# Side-chain changes in an antibody Fv modelled against shikimate kinase

Target, shikimate kinase from Salinivirgaceae: MRVYLVGFMSAGKTTLGFQLARHLRMRFMDLDQCISETEGDSVQDIFEKYGETYFRKKEQQALHNTFTVQQTVIATGGGTPVHFDNMEQMIKHGLTFYLQLPRESIIKRLEKSARERPLIKNKSQEELNRFIEELFEQRKAFYEKAHFEVDASNKNALHYITRILSGYMY

Starting Fv: VH: QVQLQQSGAELVRPGASVTLSCKASGYDFLESPMHWVKQTPVHGLEWIGTIYPGFGIVAYNQKFKGKAILTAGKSSSTAYMELRSLTSEDSAVYYCTGVDNGLVYWGQGTLVTVSA VL: DVVMTQTPLSLPVSLGDQASISCRSSQSVVDDDGINYLHWYLQKPGQSPNLLIYKASNRASGVPDRFSGSGSGTDFTLKISRVEAEDLGVYFCSQVLFLPHTFGGGTKLEIK

The predicted pose of the binder on its target:
């Protein structure tokens, strides 16, 4: 079994993904962490040194390396589904879950961590709000291709995903 | 004892919509999935989608997204499938099916005939 | 989508014969724990499909021991040791590891 978590930045893919993997006795992979380990740099440093085009190519390569792993939950970056045929490949190679949050909740979470995210670094509050709304509208259609859509703010989200995965296997 | 009781045969015109039902008894409706499957002589069995009534979650085969709409009445333990913009290609037997305690159950099927 | 290919499409038999049905998947349907997420169904005339074999080799409740499933990964076989009249109908394999769930095209077991 291979599970992909997709969704906008700060949707809780890493936190919920780690909890889900531990609950199911599966391995956990964070795609951004895999890229950073392979390149020897943080995602921010990769963007600054080599630019987004380079990062997206490395992201695609890291994603392709996941197609042979088993019993693994993979948390993807917010941009992963949007580039190349990545979303189509994730749908083909595993079960895809779109973790949803209201835009307001996403904005609040990002205000606390904006310096750590290359696409939103150095933006004012108003610029951040406008950027987030525009970026989400651009990406929403890709996330909505996932097999399942789950409200990440729901305290029962972990239970629902666990029950879906159990019922799926019959 | 689990039973999945489906609604009766439908004779409908092209362009119309129809809603099929599947009433569950003895089934853990709120914690268990309900799948919908299409059967034709030409294409065999095709998975349409799945509803998780207690979670409010639906998954669709992309082939049927927009064609089929899955809903549920929690208090009536009834799953529904609306088929929209009917064409002759939608003429089929439609099944609801689910799993409870590792056992697989199928409804009796509903024949939908789309004819001018 | 994972394509499930059954052979033969039609299998004429005499009662008491052994029957063998093949199912091949375009992708492996086995996980790291060696569990094959492949099921076999029988649809008797005028009836809904009924589960015969789950996870490649496990007989469902009430299924006679003349039915056996085998195989792993991409290649699976259903065997009937001695065909009885009640075994006639269409046999389907299905995979449930990937979405969409997909079915084989069916094998009709019929009298010569």
């Amino acid at each position: 079994m291979r599970v992909y978590l997709v969704g906008f930045m700060s949707a809780g893919k890493t936190t919920l993904g780690f909890q889900l993997a531990r609950h199911l006795r599966m391995r956990f992979m964070d795609l951004d962490q895999c890229i950073s380990e392979t390149e020897g740099d943080s995602v921010q440093d990769i963007f600054e040194k080599y630019g987004e085009t380079y990062f997206r190519k490395k992201e695609q390569q890291a994603l392709h390396n996941t197609f042979t792993v088993q019993q693994t939950v993979i948390a993807t970056g917010g941009g992963t589904p949007v580039h190349f045929d990545n979303m189509e490949q994730m749908i083909k190679h595993g079960l895809t879950f779109y973790l949803q949050l209201p835009r307001e909740s996403i904005i609040k979470r990002l205000e606390k961590s904006a310096r750590e995210r290359p696409l939103i670094k150095n933006k004012s509050q108003e610029e951040l709000n406008r950027f987030i709304e525009e970026l989400f509208e651009q990406r929403k259609a890709f996330y909505e291709k996932a097999h399942f859509e789950v409200d990440a703010s729901n305290k029962n989200a972990l239970h629902y995903i666990t029950r879906i995965l159990s019922g799926y296997m019959y | 004892q689990v039973q999945l009781q489906q609604s009766g045969a439908e004779l409908v015109r092209p362009g119309a919509s129809v809603t099929l039902s599947c009433k569950a008894s003895g089934y853990d409706f709120l914690e268990s999935p309900m799948h919908w499957v299409k059967q034709t002589p030409v294409h065999g069995l095709e998975w349409i989608g799945t509803i998780y009534p207690g979670f409010g979650i639906v998954a669709y085969n992309q082939k049927f997204k927009g064609k089929a709409i899955l809903t549920a009445g929690k208090s009536s333990s009834t799953a529904y499938m609306e088929l929209r913009s009917l064409t002759s290609e939608d003429s089929a037997v439609y099944y609801c099916t689910g799993v409870d305690n590792g056992l697989v159950y199928w409804g009796q099927g509903t024949l939908v005939t789309v004819s001018a | 989508d994972v394509v499930m290919t059954q052979t033969p499409l039609s299998l004429p038999v005499s009662l008491g014969d052994q029957a063998s049905i093949s199912c091949r998947s375009s992708q492996s349907v086995v996980d790291d724990d060696g569990i094959n997420y492949l099921h076999w169904y029988l649809q008797k005339p005028g009836q809904s499909p009924n589960l015969l074999i789950y996870k490649a080799s496990n007989r469902a409740s009430g299924v006679p021991d003349r039915f056996s499933g085998s195989g792993s990964g991409t290649d699976f076989t259903l065997k009937i040791s001695r065909v009885e009249a009640e075994d006639l109908g269409v046999y389907f394999c299905s995979q449930v590891l990937f979405l969409p769930h997909t079915f084989g095209g069916g094998t009709k077991l019929e009298i010569k």

The site lay mainly at the C-terminal end of the target sequence, comprising strand residues Leu95 and Phe148, a helix bearing His159, Tyr160, Arg163, Ile164, Tyr168 and Met169, and the terminal Tyr170. All structures and binding outcomes here were computed, not measured.

Antibody residues are numbered sequentially along each chain and labelled heavy-chain or light-chain; unlabelled contact partners belong to the target. Each variant was built on, and compared with, the incumbent, the best design up to that point.

## Light-chain Phe98Met + Leu99Gly

Predicted binding went down sharply with this pair. In CDR-L3, both original residues had hydrogen-bonded through their backbones to Tyr168, and light-chain Leu99 had also nestled against Leu95, His147, Phe148 and Tyr168. The variant could not be placed with confidence. Glycine would empty that largely hydrophobic patch and loosen the loop, although the two changes were not separated.

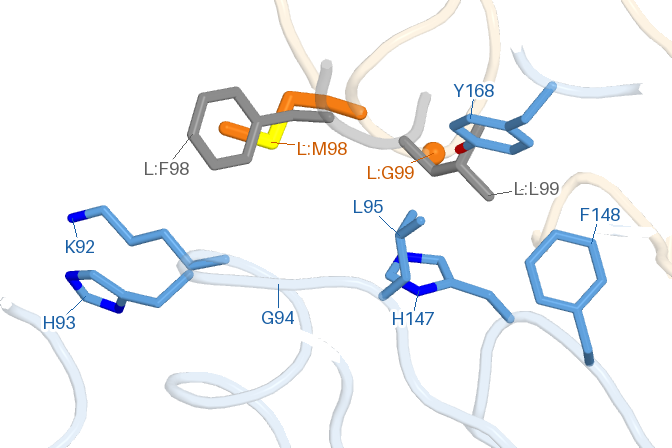
Light-chain Phe98Met + Leu99Gly near target Leu95, His147, Phe148 and Tyr168, with old side chains gray, new ones orange and target residues blue. Here and below, any dashes link polar atoms that lie close in one sampled model; the description keeps to bonds found in a majority of the models.

## Light-chain Asp31Ala

This variant's modelled grip on the target was tighter than before, and it became the incumbent. The CDR-L1 aspartate had only grazed Met1, Gln70 and Gln71, and the alanine merely brushed Met169. Elsewhere, heavy-chain His35 and Val104 gained contact with Tyr170, light-chain Asp32 exchanged Gln70 for a hydrogen bond to the Met1 backbone, and light-chain Val96 left Met169. Removing a poorly partnered charge may have let the interface settle differently.

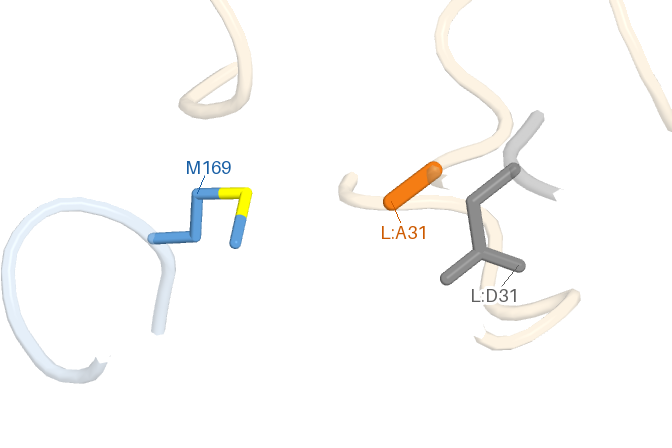
Light-chain Asp31Ala beside target Met169, with the old binder laid onto the new pose.

## Light-chain Leu99Asn

With Leu99Asn in place, predicted binding fell steeply. The leucine had rested against Leu95, His147 and Phe148, whereas the variant had no reliable pose. Asparagine is similar in size but polar, which suggested that this patch needed hydrophobic character as well as bulk.

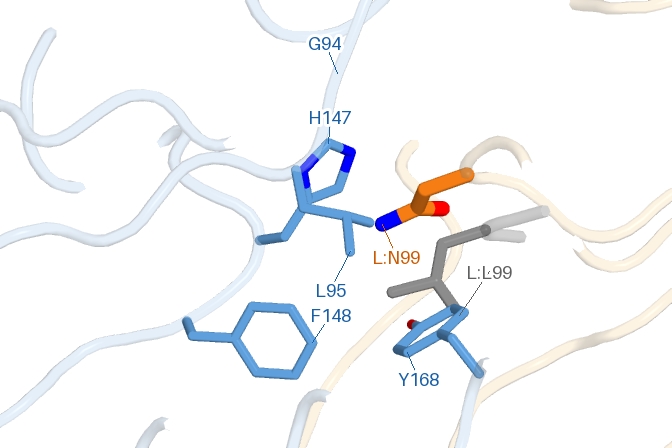
Light-chain Leu99Asn near target Leu95, His147, Phe148 and Tyr168.

## Heavy-chain Tyr52Thr + light-chain His101Tyr

Computed binding deteriorated greatly relative to the incumbent. Heavy-chain Tyr52, in CDR-H2, had lain against Ile164, while light-chain His101, in CDR-L3, had hydrogen-bonded to the Tyr168 backbone and touched Tyr170. No dependable pose emerged. Threonine may have been too short to reach, or tyrosine too large for the histidine's place.

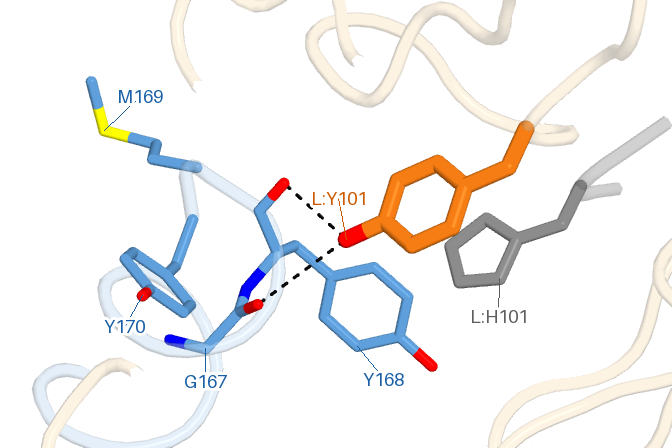
Light-chain His101Tyr near target Gly167, Tyr168, Met169 and Tyr170.

## Light-chain Ala31Ser + Tyr37Phe

This form was predicted to perform far worse than the incumbent. In CDR-L1, light-chain Ala31 had skimmed Met169, and light-chain Tyr37 had leaned on Met169 and Tyr170. Adding a hydroxyl at one position and removing one at the other left no trustworthy pose. The earlier contacts did not explain so large an effect.

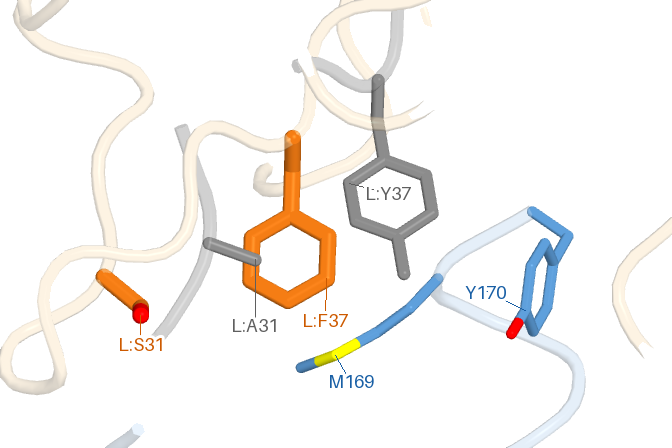
Light-chain Ala31Ser + Tyr37Phe near target Met169 and Tyr170.

## Light-chain Ala31Tyr + Tyr37Arg

Set against the incumbent, this variant was superior in predicted binding, and both changes were carried forward. Light-chain Tyr31 reached Met1, which the alanine had not. Light-chain Arg37 kept the old tyrosine's contact with Met169 and added hydrogen bonds to the backbones of Tyr168 and Met169. Arginine's long, donor-rich side chain plausibly suited the carbonyls exposed at the helix end, but neither change could be credited alone.

Heavy-chain Glu31 also regained a hydrogen bond to His159, and Tyr170 traded heavy-chain His35 and Val99 for light-chain Lys55.

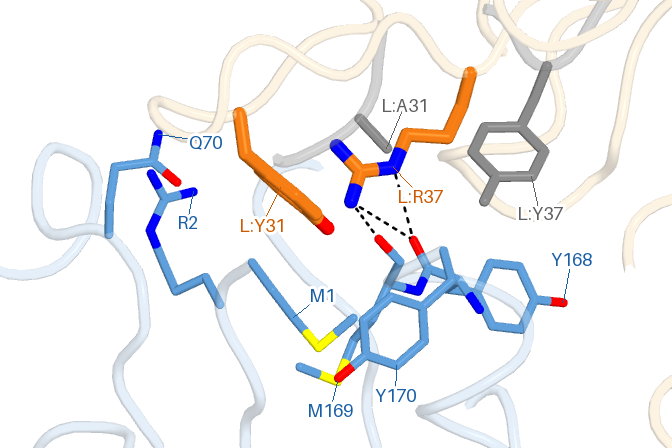
Light-chain Ala31Tyr + Tyr37Arg near target Met1, Gln70, Tyr168, Met169 and Tyr170.

## Light-chain Ile35Thr

Modelled binding went down with this CDR-L1 change. The isoleucine had only just reached Met169, and threonine made no persistent contact. Despite gains elsewhere, light-chain Leu99 and His101 lost interactions with Tyr168, and light-chain Lys55 left Tyr170. The isoleucine may therefore have helped position its neighbours.

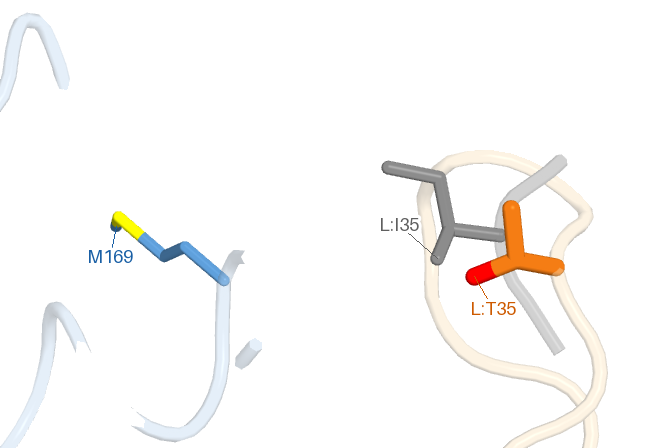
Light-chain Ile35Thr beside target Met169.

## Heavy-chain Tyr52Glu + light-chain Tyr31Val

The predicted grip was much looser than before. The heavy-chain tyrosine had covered Ile164 and the light-chain tyrosine Met1; without them, the Fv found no convincing pose. A carboxylate would be a poor partner for Ile164, and valine might fall short of Met1, but their separate costs were unresolved.

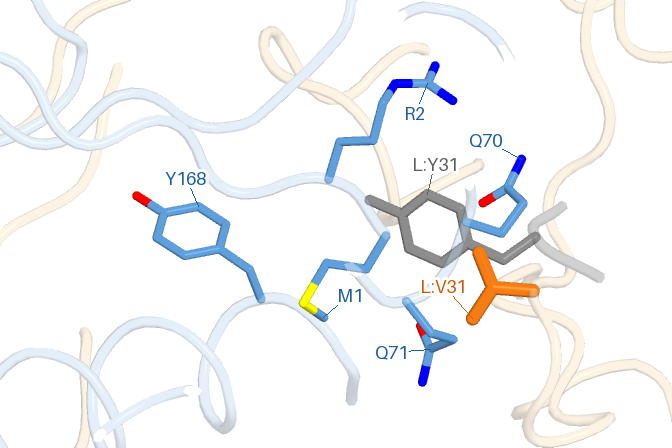
Light-chain Tyr31Val near target Met1, Arg2, Gln70, Gln71 and Tyr168.

## Light-chain Phe98Ala + Leu99Asp

With these changes in place, computed binding fell heavily. Light-chain Phe98 had made only glancing contact with Lys92, whereas light-chain Leu99 had sat among Leu95, His147, Phe148 and Tyr168. The variant's placement was uncertain. Burying a charge there was the likelier cause, consistent with the asparagine result, though the alanine may have contributed.

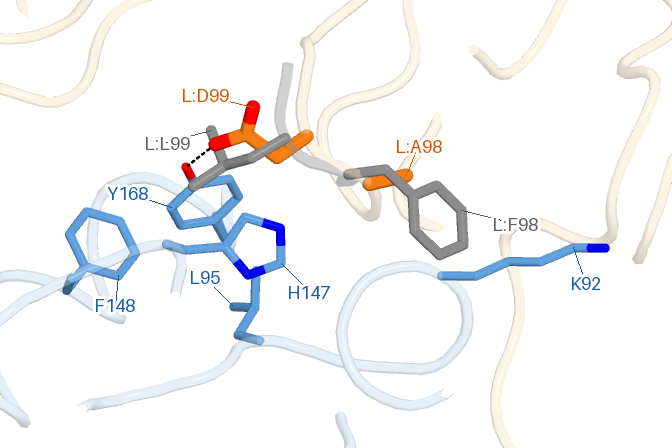
Light-chain Phe98Ala + Leu99Asp near target Lys92, Leu95, His147, Phe148 and Tyr168.

## Heavy-chain Tyr52Trp

Predicted binding deteriorated relative to the incumbent. Tryptophan lay against Ile164 as tyrosine had, but gained no new partner, and light-chain His101 lost its packing against Tyr168. The larger ring may have nudged the adjoining interface out of place.

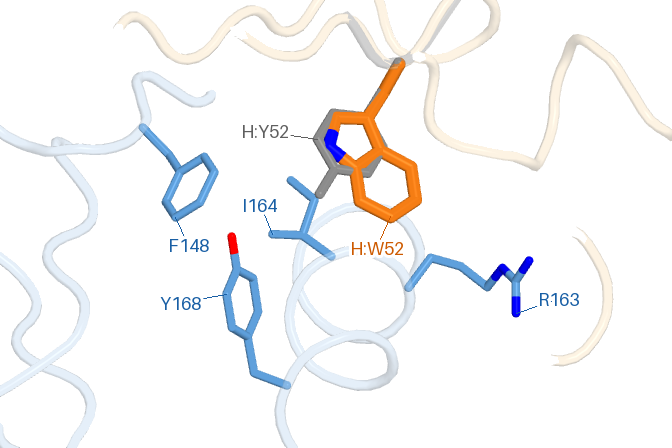
Heavy-chain Tyr52Trp near target Phe148, Arg163, Ile164 and Tyr168.

## Heavy-chain Phe55Trp + light-chain Tyr31Lys

This form performed far worse than the incumbent in the model. In CDR-H2, tryptophan kept the phenylalanine's contacts with Tyr160 and Arg163 and added Ile164. The light-chain lysine only skirted Met1, on which tyrosine had rested, and residues Leu165 to Gly167. The pose shifted: heavy-chain Gln62 and Lys65 gained contacts, but heavy-chain Glu31, in CDR-H1, lost its hydrogen bond to His159 and its salt bridge with Arg163. The new contacts apparently could not compensate, and either change might have driven the shift.

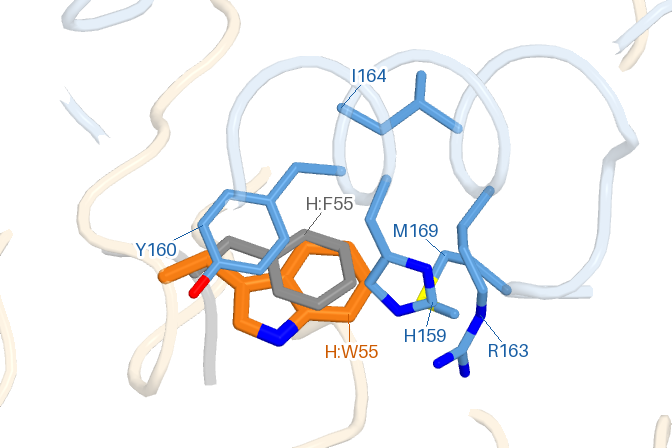
Heavy-chain Phe55Trp near target His159, Tyr160, Arg163 and Ile164.

## Heavy-chain Gly54Arg

Compared with the incumbent, this variant was markedly inferior in predicted binding. The CDR-H2 glycine had lightly touched Tyr160; arginine found no lasting partner, and heavy-chain Glu31 lost its hydrogen bond to His159. The loop may have needed glycine's backbone freedom, although the contacts alone did not account for the size of the loss.

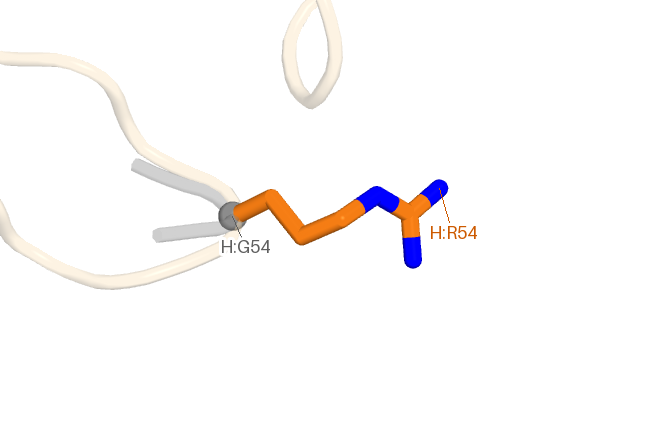
Heavy-chain Gly54Arg, with no target residue close enough to be drawn.

## Light-chain Asp33Lys

Predicted binding went up, and this variant became the incumbent. The CDR-L1 aspartate had scarcely met Met169 and the lysine held no stable contact, so the benefit was presumably indirect, perhaps from making an acidic loop less negative. Light-chain Tyr31 gained packing and a hydrogen bond with Gln71, and heavy-chain Phe55 reached Ile164. Light-chain Asp32 left Gln70, light-chain Lys55 left Tyr170, and light-chain Arg37 gave up its bond to the Met169 backbone.

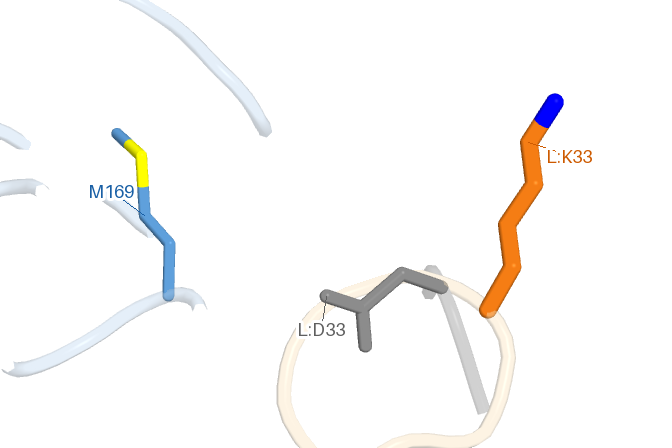
Light-chain Asp33Lys beside target Met169.

## Light-chain Arg37Tyr

The computed grip was far looser after this return to the starting residue. In the incumbent, arginine had hydrogen-bonded to the backbones of Gly167 and Tyr170 and lain along Tyr168. Tyrosine only rested on Met169; light-chain Ile35 also lost Tyr170, and light-chain His101 its hydrogen bond to Tyr168. This single change showed that arginine mattered in this background, probably through its backbone hydrogen bonds.

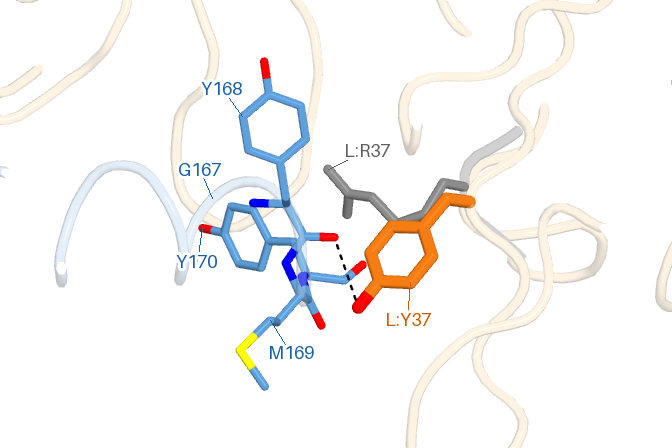
Light-chain Arg37Tyr near target Gly167, Tyr168, Met169 and Tyr170.

## Heavy-chain Ile57Phe + light-chain Ile35Val

With this pair in place, modelled binding fell sharply. Heavy-chain Ile57, in CDR-H2, had fitted among Phe148, Tyr160 and Ile164, and light-chain Ile35 had touched Tyr170. No credible pose was obtained. Phenylalanine may have overfilled the space between strand and helix, while the shorter valine may have given less support.

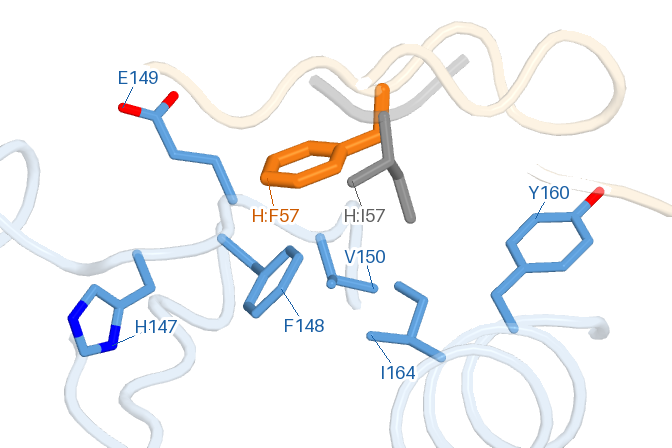
Heavy-chain Ile57Phe near target Phe148, Tyr160 and Ile164, with the variant laid onto the earlier design's pose.

## Heavy-chain Tyr52Phe + light-chain Ile35Leu

Predicted binding deteriorated substantially versus the incumbent. Phenylalanine retained the tyrosine's contact with Ile164 and added Tyr168, but leucine lost the isoleucine's hold on Tyr170. Hydrogen bonds from heavy-chain Glu31 to His159 and from light-chain Tyr31 to Gln71 also disappeared, as did the contact of heavy-chain Phe55 with Ile164. The missing hydroxyl, the altered branching, or both may have been responsible.

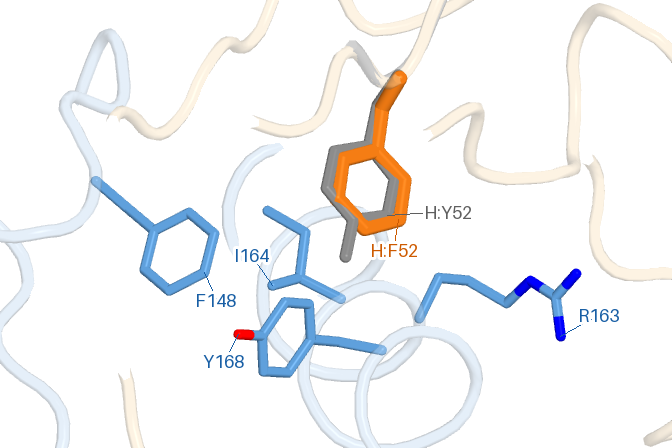
Heavy-chain Tyr52Phe near target Phe148, Arg163, Ile164 and Tyr168.

## Resulting design and target preferences

The best design overall carried light-chain Asp31Tyr + Asp33Lys + Tyr37Arg, with the heavy chain unchanged. It was predicted to bind far better than the starting Fv, with a confidently modelled interface.

Final Fv: VH: QVQLQQSGAELVRPGASVTLSCKASGYDFLESPMHWVKQTPVHGLEWIGTIYPGFGIVAYNQKFKGKAILTAGKSSSTAYMELRSLTSEDSAVYYCTGVDNGLVYWGQGTLVTVSA VL: DVVMTQTPLSLPVSLGDQASISCRSSQSVVYDKGINRLHWYLQKPGQSPNLLIYKASNRASGVPDRFSGSGSGTDFTLKISRVEAEDLGVYFCSQVLFLPHTFGGGTKLEIK

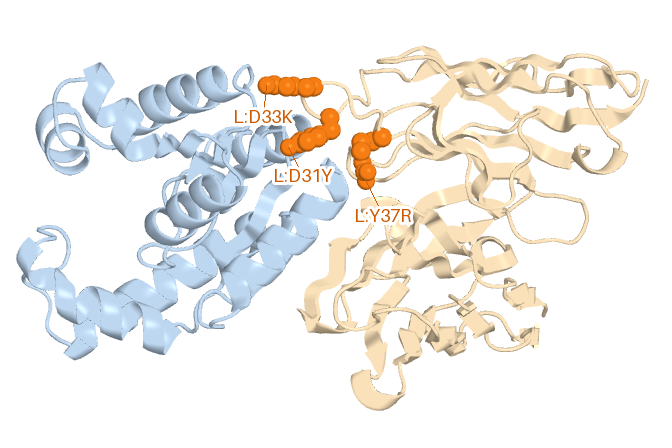
The whole final complex, with the target pale blue, the binder pale orange and side chains that differ from the start as orange spheres.

The predictions favored a well-fitted hydrophobic core: leucine at light-chain 99 against Leu95, His147, Phe148 and Tyr168, and heavy-chain Tyr52, Phe55 and Ile57 over the face formed by Phe148, Tyr160, Arg163 and Ile164. Around this core, they favored a long hydrogen-bond donor, arginine, at light-chain 37 for the target's terminal backbone. The best design also paired light-chain His101 with Tyr168, and heavy-chain Glu31, never itself changed, with His159 and Arg163. In CDR-L1, the models preferred tyrosine at light-chain 31 for Met1, Gln71 and Met169, lysine over aspartate at 33, and isoleucine at 35 beside Tyr170.

The predictions argued against a polar side chain at light-chain 99, arginine in place of heavy-chain Gly54, and larger rings in CDR-H2. Every variant replacing heavy-chain Tyr52, light-chain Ile35 or light-chain Leu99 fared worse, although many carried a second change that could share the blame.